Mutating a minibinder against a Pseudoalteromonas heavy metal sensor

The target is a periplasmic heavy metal sensor from Pseudoalteromonas: MNIKTNLTSIILCSGMLFTSLAQAGNSHHSGKHYLLTGHAAAKLSLTDEQQTKIADILSEKRSQMKAVKAMRSDNKHAFKNIVESDTFDEQQAKETITQMQTVKAQMLLAKLKSKQQIWYLLDEQQREKWAHMQNKRMRRN

The starting design is a 67-residue minibinder: GISEDELIALARAVLDTPPEFVPLDTARQIISYADDYARANGEMDMPDEIESARIKAYDILEDAENQ

The predicted pose of the binder on its target:
């Protein structure tokens, strides 16, 4: 099934979003991380201190990901140039692939670090609720 | 299927919509698409927007089932 039907449904569902898009801060998107919402704070019983620390952790992750995204964009342009050249430069392709793998490793490192830092902040009951909310069990047999 | 850009757009719309206004079918759709993404690309490669939207969608469905 093609995705255009689903996007039409999204447009209807997002009618409420039109009034708030101008208020989403800097033209970056909204899509606020779930743990930064008041709903998540209530569900997990997060203290004000935990909420502040989670915001700091996610802000640092965002900064790290911004730097890595710039390098990813450079690699994407390089792959396009390799494909669109008159000849195939195998050495340049190998170097670009290696750079892309490094970028992917840096992105994973930032994700793992932020996830571990958040986990460290949570008490045992909060950890159980958080693990449940991530819902990996729904995809299992 | 759905492109990564289109899935990110869906995820952002879900995250920006108050939970009571997210249709339950949309919540089921975002979970299905996120699971398909993880199967094709790996769970740890999932963009943050998609991961957060799946979590919110599961929460919405659970709240709809519970009292």
């Amino acid at each position: 099934m093609n995705i255009k039907t689903n996007l039409t449904s999204i447009i209807l569902c997002s009618g409420m979003l039109f009034t708030s898009l101008a208020q989403a801060g800097n033209s970056h998107h909204s899509g606020k991380h779930y743990l930064l919402t008041g709903h998540a704070a209530a569900k997990l019983s997060l203290t004000d201190e935990q909420q502040t620390k989670i915001a700091d952790i996610l802000s640092e992750k965002r900064s790290q990901m911004k730097a890595v995204k710039a390098m990813r964009s450079d690699n994407k342009h390089a792959f396009k140039n390799i494909v669109e050249s008159d000849t195939f430069d195998e050495q340049q392709a190998k170097e670009t692939i290696t750079q892309m793998q490094t970028v992917k490793a840096q992105m994973l490192l930032a994700k793992l670090k932020s996830k571990q830092q958040i986990w460290y902040l949570l008490d045992e009951q909060q950890r159980e609720k958080w693990a449940h909310m991530q819902n990996k069990r729904m995809r299992r047999n | 299927g759905i492109s990564e850009d289109e899935l990110i757009a869906l995820a952002r719309a879900v995250l920006d919509t108050p939970p009571e206004f997210v249709p339950l079918d949309t919540a089921r759709q975002i979970i299905s698409y996120a699971d398909d993404y993880a199967r094709a690309n790996g769970e740890m490669d999932m963009p943050d927007e998609i991961e957060s939207a799946r979590i919110k969608a599961y929460d919405i469905l659970e709240d709809a089932e519970n009292q």

Every structure and binding outcome here comes from prediction, and none has been measured.

How would E6L and L10V change engagement with the target, taking the starting design as the template? They leave predicted engagement about the same. Both sit in the binder's first helix. Position 6 has no lasting contact as glutamate or leucine, while shortening Leu10 to valine gives up its contact with target Ile10. The binder shifts with no evident cost, and the template stays.

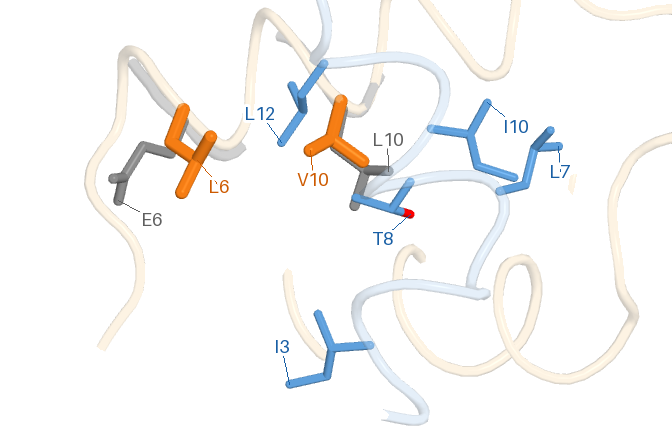
E6L and L10V with target Ile3, Leu7 and Ile10, showing old side chains in gray, new ones in orange and target residues in blue. Throughout, dashed lines are the polar contacts of just the one model drawn; the description keeps to bonds found in a majority of the models.

What is the expected outcome of D35R relative to the template? Binding is likely comparable. Asp35, in the binder's second helix, only grazes target Arg139, and the arginine that replaces it finds no regular partner. The binder moves, bringing its Leu10 against target Leu7, but the mutation is not kept.

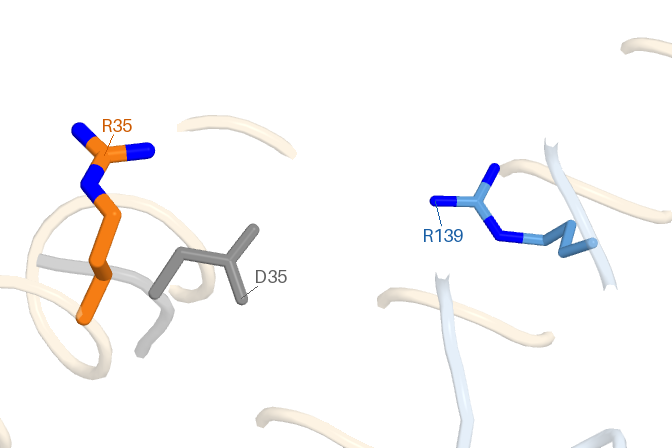
D35R with target Arg139.

Would L15E with I55E be a gain or a loss for binding? A predicted loss. In the template, Leu15 in the binder's first helix rests on target Gly31, and Ile55 in its third helix nestles among target Tyr34, Trp130, Met133 and Gln134. The mutant cannot be placed reliably on the target and is set aside. Putting a charge into that largely hydrophobic patch is a plausible cause, though the two mutations cannot be judged separately.

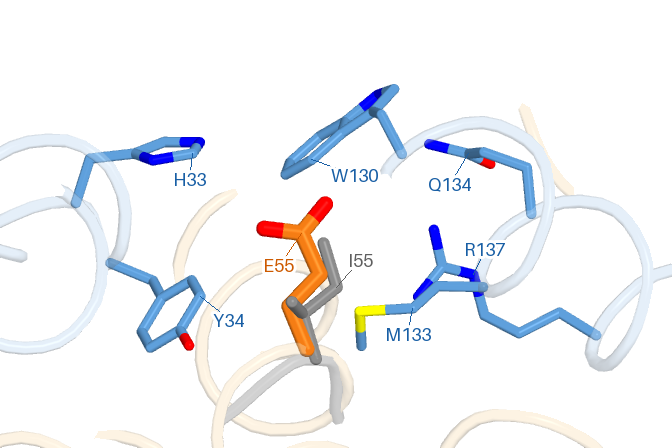
I55E with target Tyr34, Trp130, Met133 and Gln134.

If R54A were adopted, would it be worth keeping? Not especially, as predicted binding barely changes. Arg54, in the binder's third helix, has no consistent partner, whereas alanine lies against target Arg137. As the binder shifts, its Glu43 meets target Met138 and its Asp16 stops resting on target Ser30. These exchanges seem to balance, and the template stands.

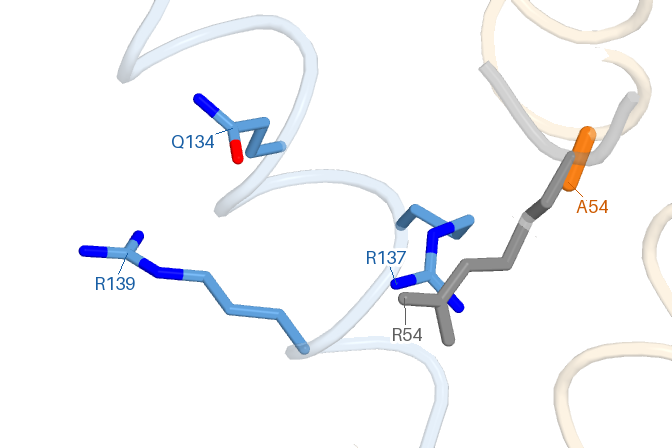
R54A with target Gln134, Arg137 and Arg139.

Does the D59S mutant weaken or strengthen the association? It greatly strengthens the predicted association. Asp59, in the binder's third helix, hydrogen-bonds to target His39 and lies against target Lys43 in a salt bridge. Serine only brushes those two and target Met133. Giving up favorable-looking contacts does not explain a gain, but the binder also shifts, so the smaller, neutral side chain may let the helix settle better. This mutant becomes the template.

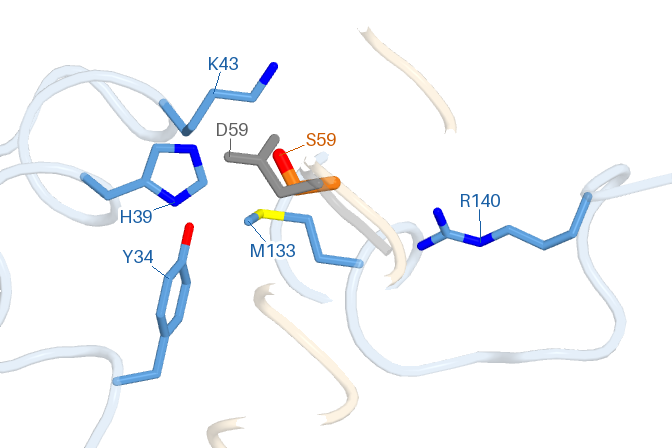
D59S with target His39, Lys43 and Met133.

How would R12E and Y58D change the binder's engagement? They are predicted to strengthen it. Arg12, in the binder's first helix, holds a positive charge close to target Lys32, and glutamate replaces that pairing with a light touch. In the binder's third helix, Tyr58 leans on target Lys136 and Arg140, while aspartate keeps the lysine contact and forms a salt bridge to the arginine. The pose shifts too. Both mutations plausibly suit these basic surroundings, though neither can take the credit alone. Both join D59S in the template.

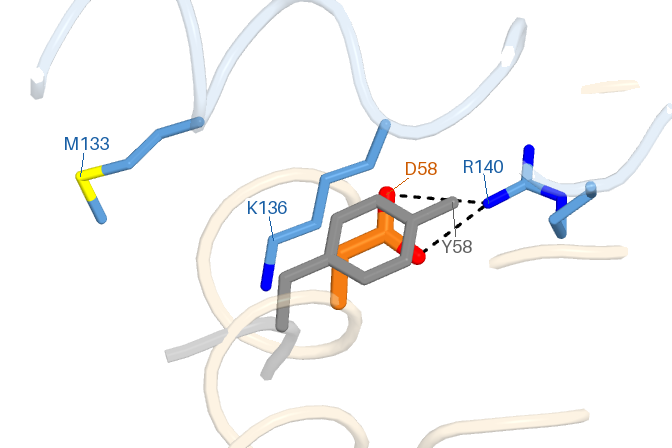
Y58D with target Met133, Lys136 and Arg140.

What should we expect of F21W relative to this template? Binding is likely impaired. Phe21, in a binder loop, lies against target Leu17, but tryptophan holds no lasting contact, perhaps because its larger ring fits poorly. Binder Met44 also parts from target Leu112. The template keeps Phe21.

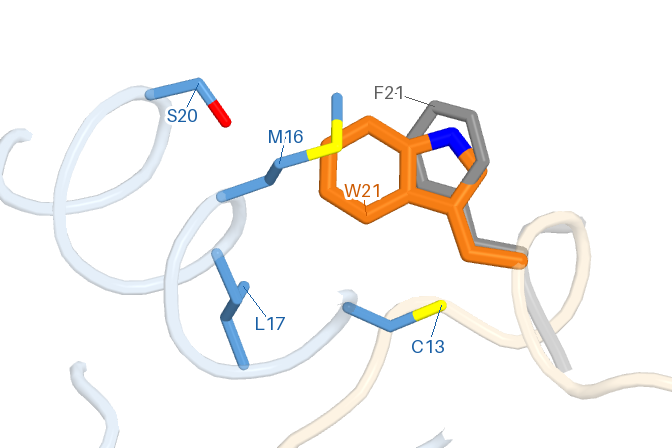
F21W with target Cys13, Met16, Leu17 and Ser20.

Would L15E with E43N be a gain or a loss? A large loss in predicted binding. Binder Leu15 now rests against target Lys32 and Tyr34, and Glu43, in a binder loop, skims target Lys111. Neither replacement keeps a contact, and the binder adopts a different pose. Losing the leucine's nonpolar packing seems the likelier cause, but E43N may contribute. Neither mutation is carried forward.

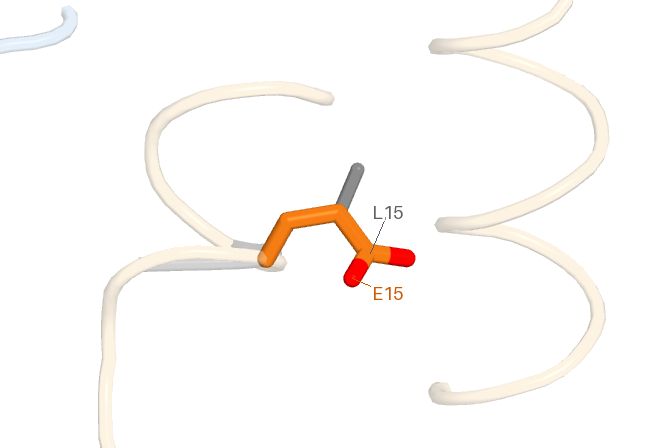
L15E with the old binder laid onto the new pose, where no target residue is near enough to draw.

Would D48L be worth keeping for binding purposes? No, predicted binding declines sharply. Asp48, in the binder's third helix, sits against target His33 and makes a salt bridge with target Lys61. Leucine cannot form that charge pair, and in the mutant's different pose it only grazes target Arg72 and Lys104. This suggests that Asp48 helps fix where the binder sits, and it stays.

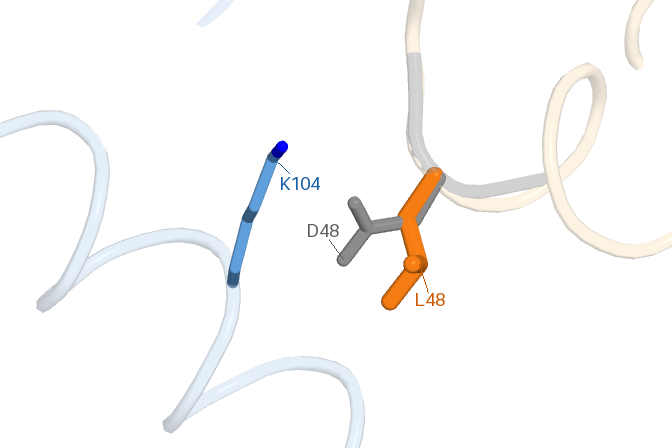
D48L with target Lys104, the old binder laid onto the new pose.

Does A13Q weaken or strengthen the association? It is predicted to do neither. Ala13, in the binder's first helix, touches target Ile10, and glutamine loses that contact as the pose shifts. Binder Met44 also leaves target Leu112. Neither contact appears essential, and the template is unchanged.

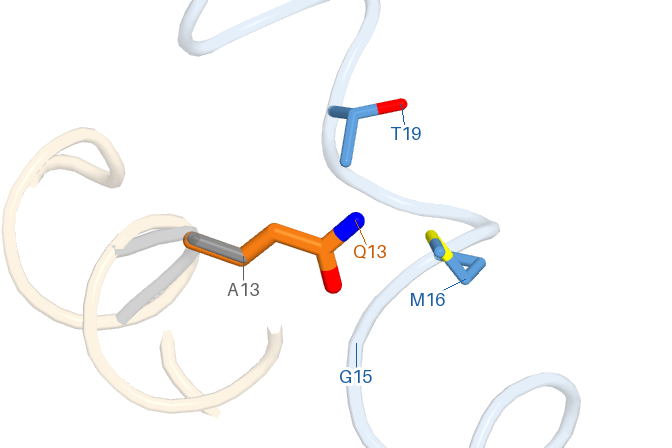
A13Q with target Gly15, Met16 and Thr19, the old binder laid onto the new pose.

How would R54E change engagement with the target? It leaves modelled engagement about where it was. Binder Arg54 has no regular partner, while glutamate forms salt bridges with target Arg137 and Arg140. Binder Glu43 also pairs with target Arg137 and binder Tyr33 meets target Ile3, though binder Met44 loses target Leu112. The contacts alone would suggest a gain, but exposed salt bridges often barely repay the cost of displacing water. The mutation is not adopted.

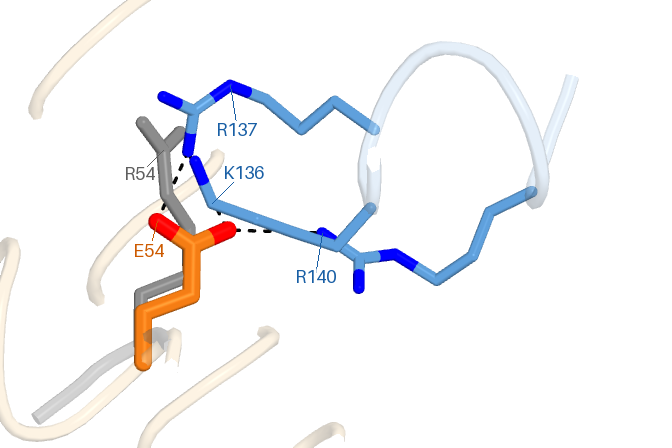
R54E with target Lys136, Arg137 and Arg140.

What is the expected binding outcome of L10F? It is likely comparable to the template. Binder Leu10 contacts target Ile3 in this template, and phenylalanine contacts target Leu7 instead. One hydrophobic contact seems as good as another here, and Leu10 remains.

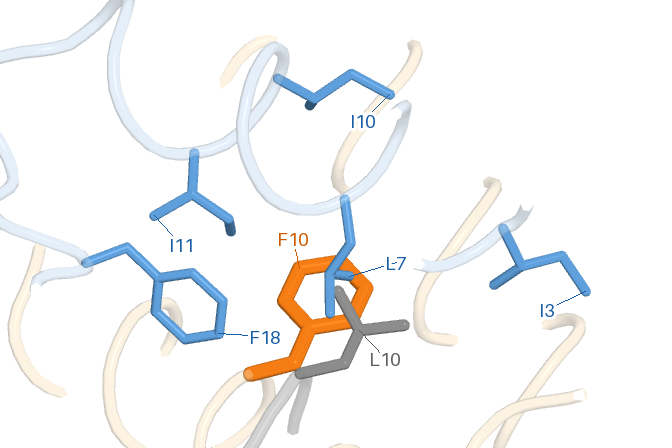
L10F with target Ile3, Leu7 and Ile10.

Would S52L be a gain or a loss for binding? A large predicted loss. Ser52, in the binder's third helix, fits against target His33 and Tyr34 and hydrogen-bonds to the backbone of that tyrosine. With leucine, no dependable binding arrangement emerges. Either the added bulk or the missing hydroxyl could be responsible on this evidence, and the mutant is dropped.

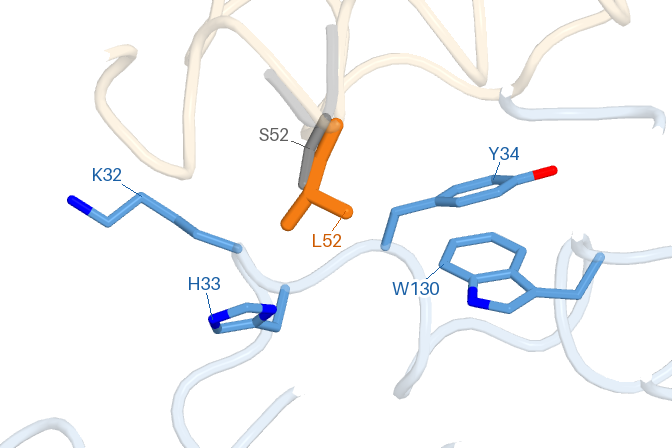
S52L with target Lys32, His33, Tyr34 and Trp130.

If E62Q were adopted, would it earn its place? No, computed binding falls steeply. Glu62, in the binder's third helix, hydrogen-bonds to target His132, whereas glutamine makes only glancing contact with target His132 and Lys136. The pose shifts, and a salt bridge gained between binder Asp58 and target Arg137 does not rescue it. Glutamine is nearly the same size as glutamate, which points to the charged carboxylate as the useful feature. The template keeps Glu62.

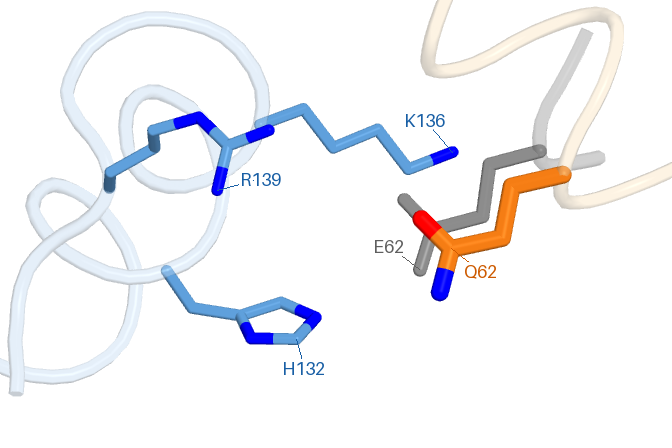
E62Q with target His132, Lys136 and Arg139.

Does the E62A mutant weaken or strengthen the association? It weakens the predicted association greatly. Alanine gives up the hydrogen bond to target His132 and makes no lasting contact of its own. The binder shifts, and its Met44 comes away from target Leu112. Two neutral replacements of different sizes now support the same inference about the carboxylate, so Glu62 stays.

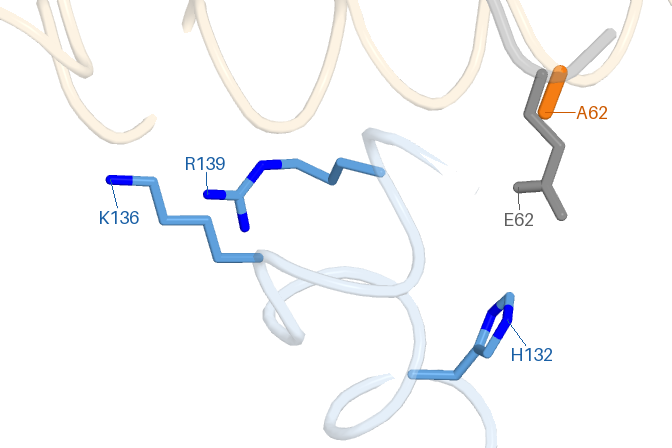
E62A with target His132, Lys136 and Arg139.

How would S52G change the binder's engagement? It strengthens predicted engagement. Glycine gives up the serine's packing and hydrogen bond and only brushes target Tyr34. Elsewhere, binder Leu15 reaches target Thr37 and binder Lys56 reaches target His39, while binder Met44 loses target Leu112. Read alongside S52L, this suggests that space matters more here than the hydroxyl. Glycine usually costs a helix some stability, but it may allow a closer fit against this target loop. S52G enters the template.

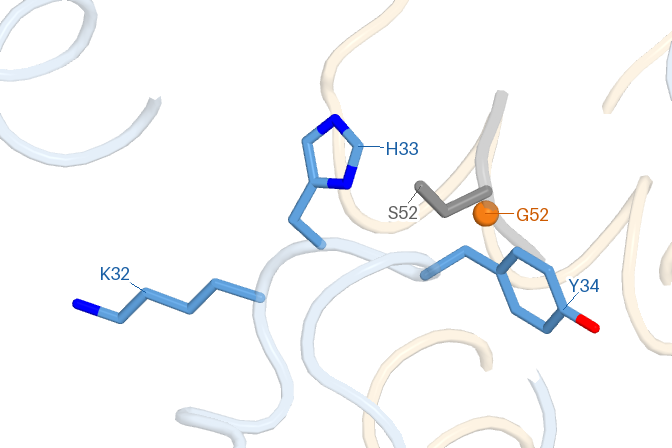
S52G with target Lys32, His33 and Tyr34.

What outcome is expected for L15D with D48W? Binding is likely much impaired relative to the template. Binder Leu15 lies along target Gly31, Lys32, Tyr34 and Thr37, and binder Asp48 still engages target His33 and Lys61. The mutant sits differently, with its Asp15 in a salt bridge to target Lys111 and its Trp48 against target Met100 and Lys104. These new contacts apparently fail to replace the old ones. The result agrees with earlier mutants at both positions, although the blame cannot be divided, and the pair is discarded.

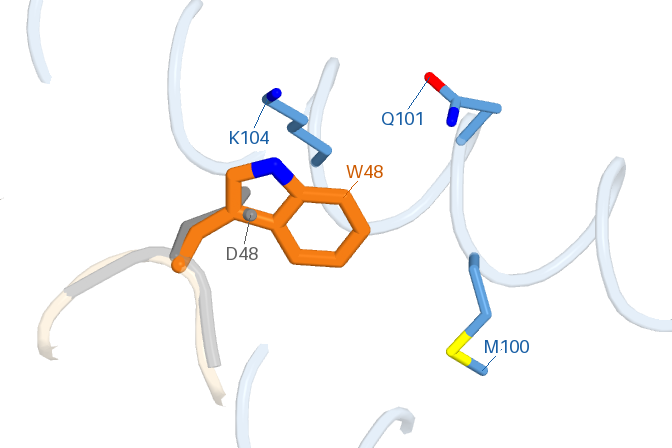
D48W with target Met100, Gln101 and Lys104, the old binder laid onto the new pose.

The best design overall carries R12E, S52G, Y58D and D59S. It is predicted to bind far better than the starting design, and its interface is modelled with confidence.

Its sequence is: GISEDELIALAEAVLDTPPEFVPLDTARQIISYADDYARANGEMDMPDEIEGARIKADSILEDAENQ

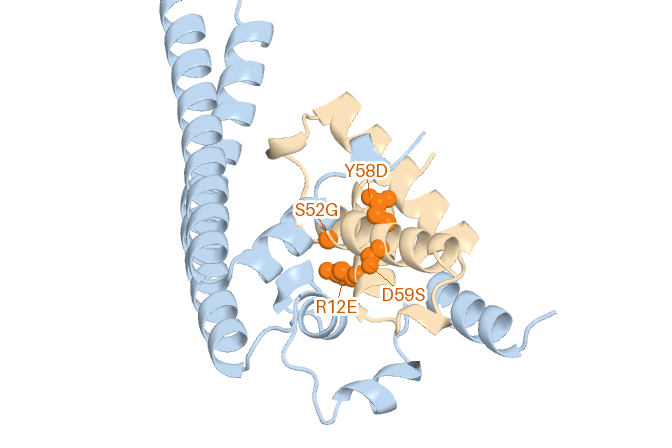
The whole final complex, with the target in pale blue, the binder in pale orange and side chains that differ from the start as orange spheres.

The predictions favor a binder whose third helix offers a hydrophobic center flanked by acidic side chains. Binder Ile55 fills the center against target Tyr34, Trp130 and Met133, while binder Leu15, from the first helix, covers the target's Gly31, Lys32, Tyr34 and Thr37. Both seem best left nonpolar, though the mutants that make them acidic always carry a second mutation. The evidence is more direct for binder Asp48, paired with target Lys61, and binder Glu62, bonded to target His132, since replacing either alone costs much of the predicted binding.

Other acids match the target's basic surface in the best design: binder Glu51 pairs with target Lys111 and Lys115, binder Asp63 with target Lys43, and binder Asp35 with target Arg140. The binder's loop backbone at Met44 and Met46 also hydrogen-bonds to target Lys111. Acids at binder positions 12 and 58 are favored as a pair, but more negative charge does not always help. Glutamate at 54 makes little predicted difference, and small, neutral serine at 59 does far better than aspartate.

Binder position 52 favors the least bulk, with glycine ahead of serine and leucine far behind, while positions 6, 10, 13, 35 and 54 tolerate the replacements tried. The predictions argue against crowding position 52, enlarging Phe21 to tryptophan, putting acids at 15 or 55, and removing the carboxylates at 48 and 62.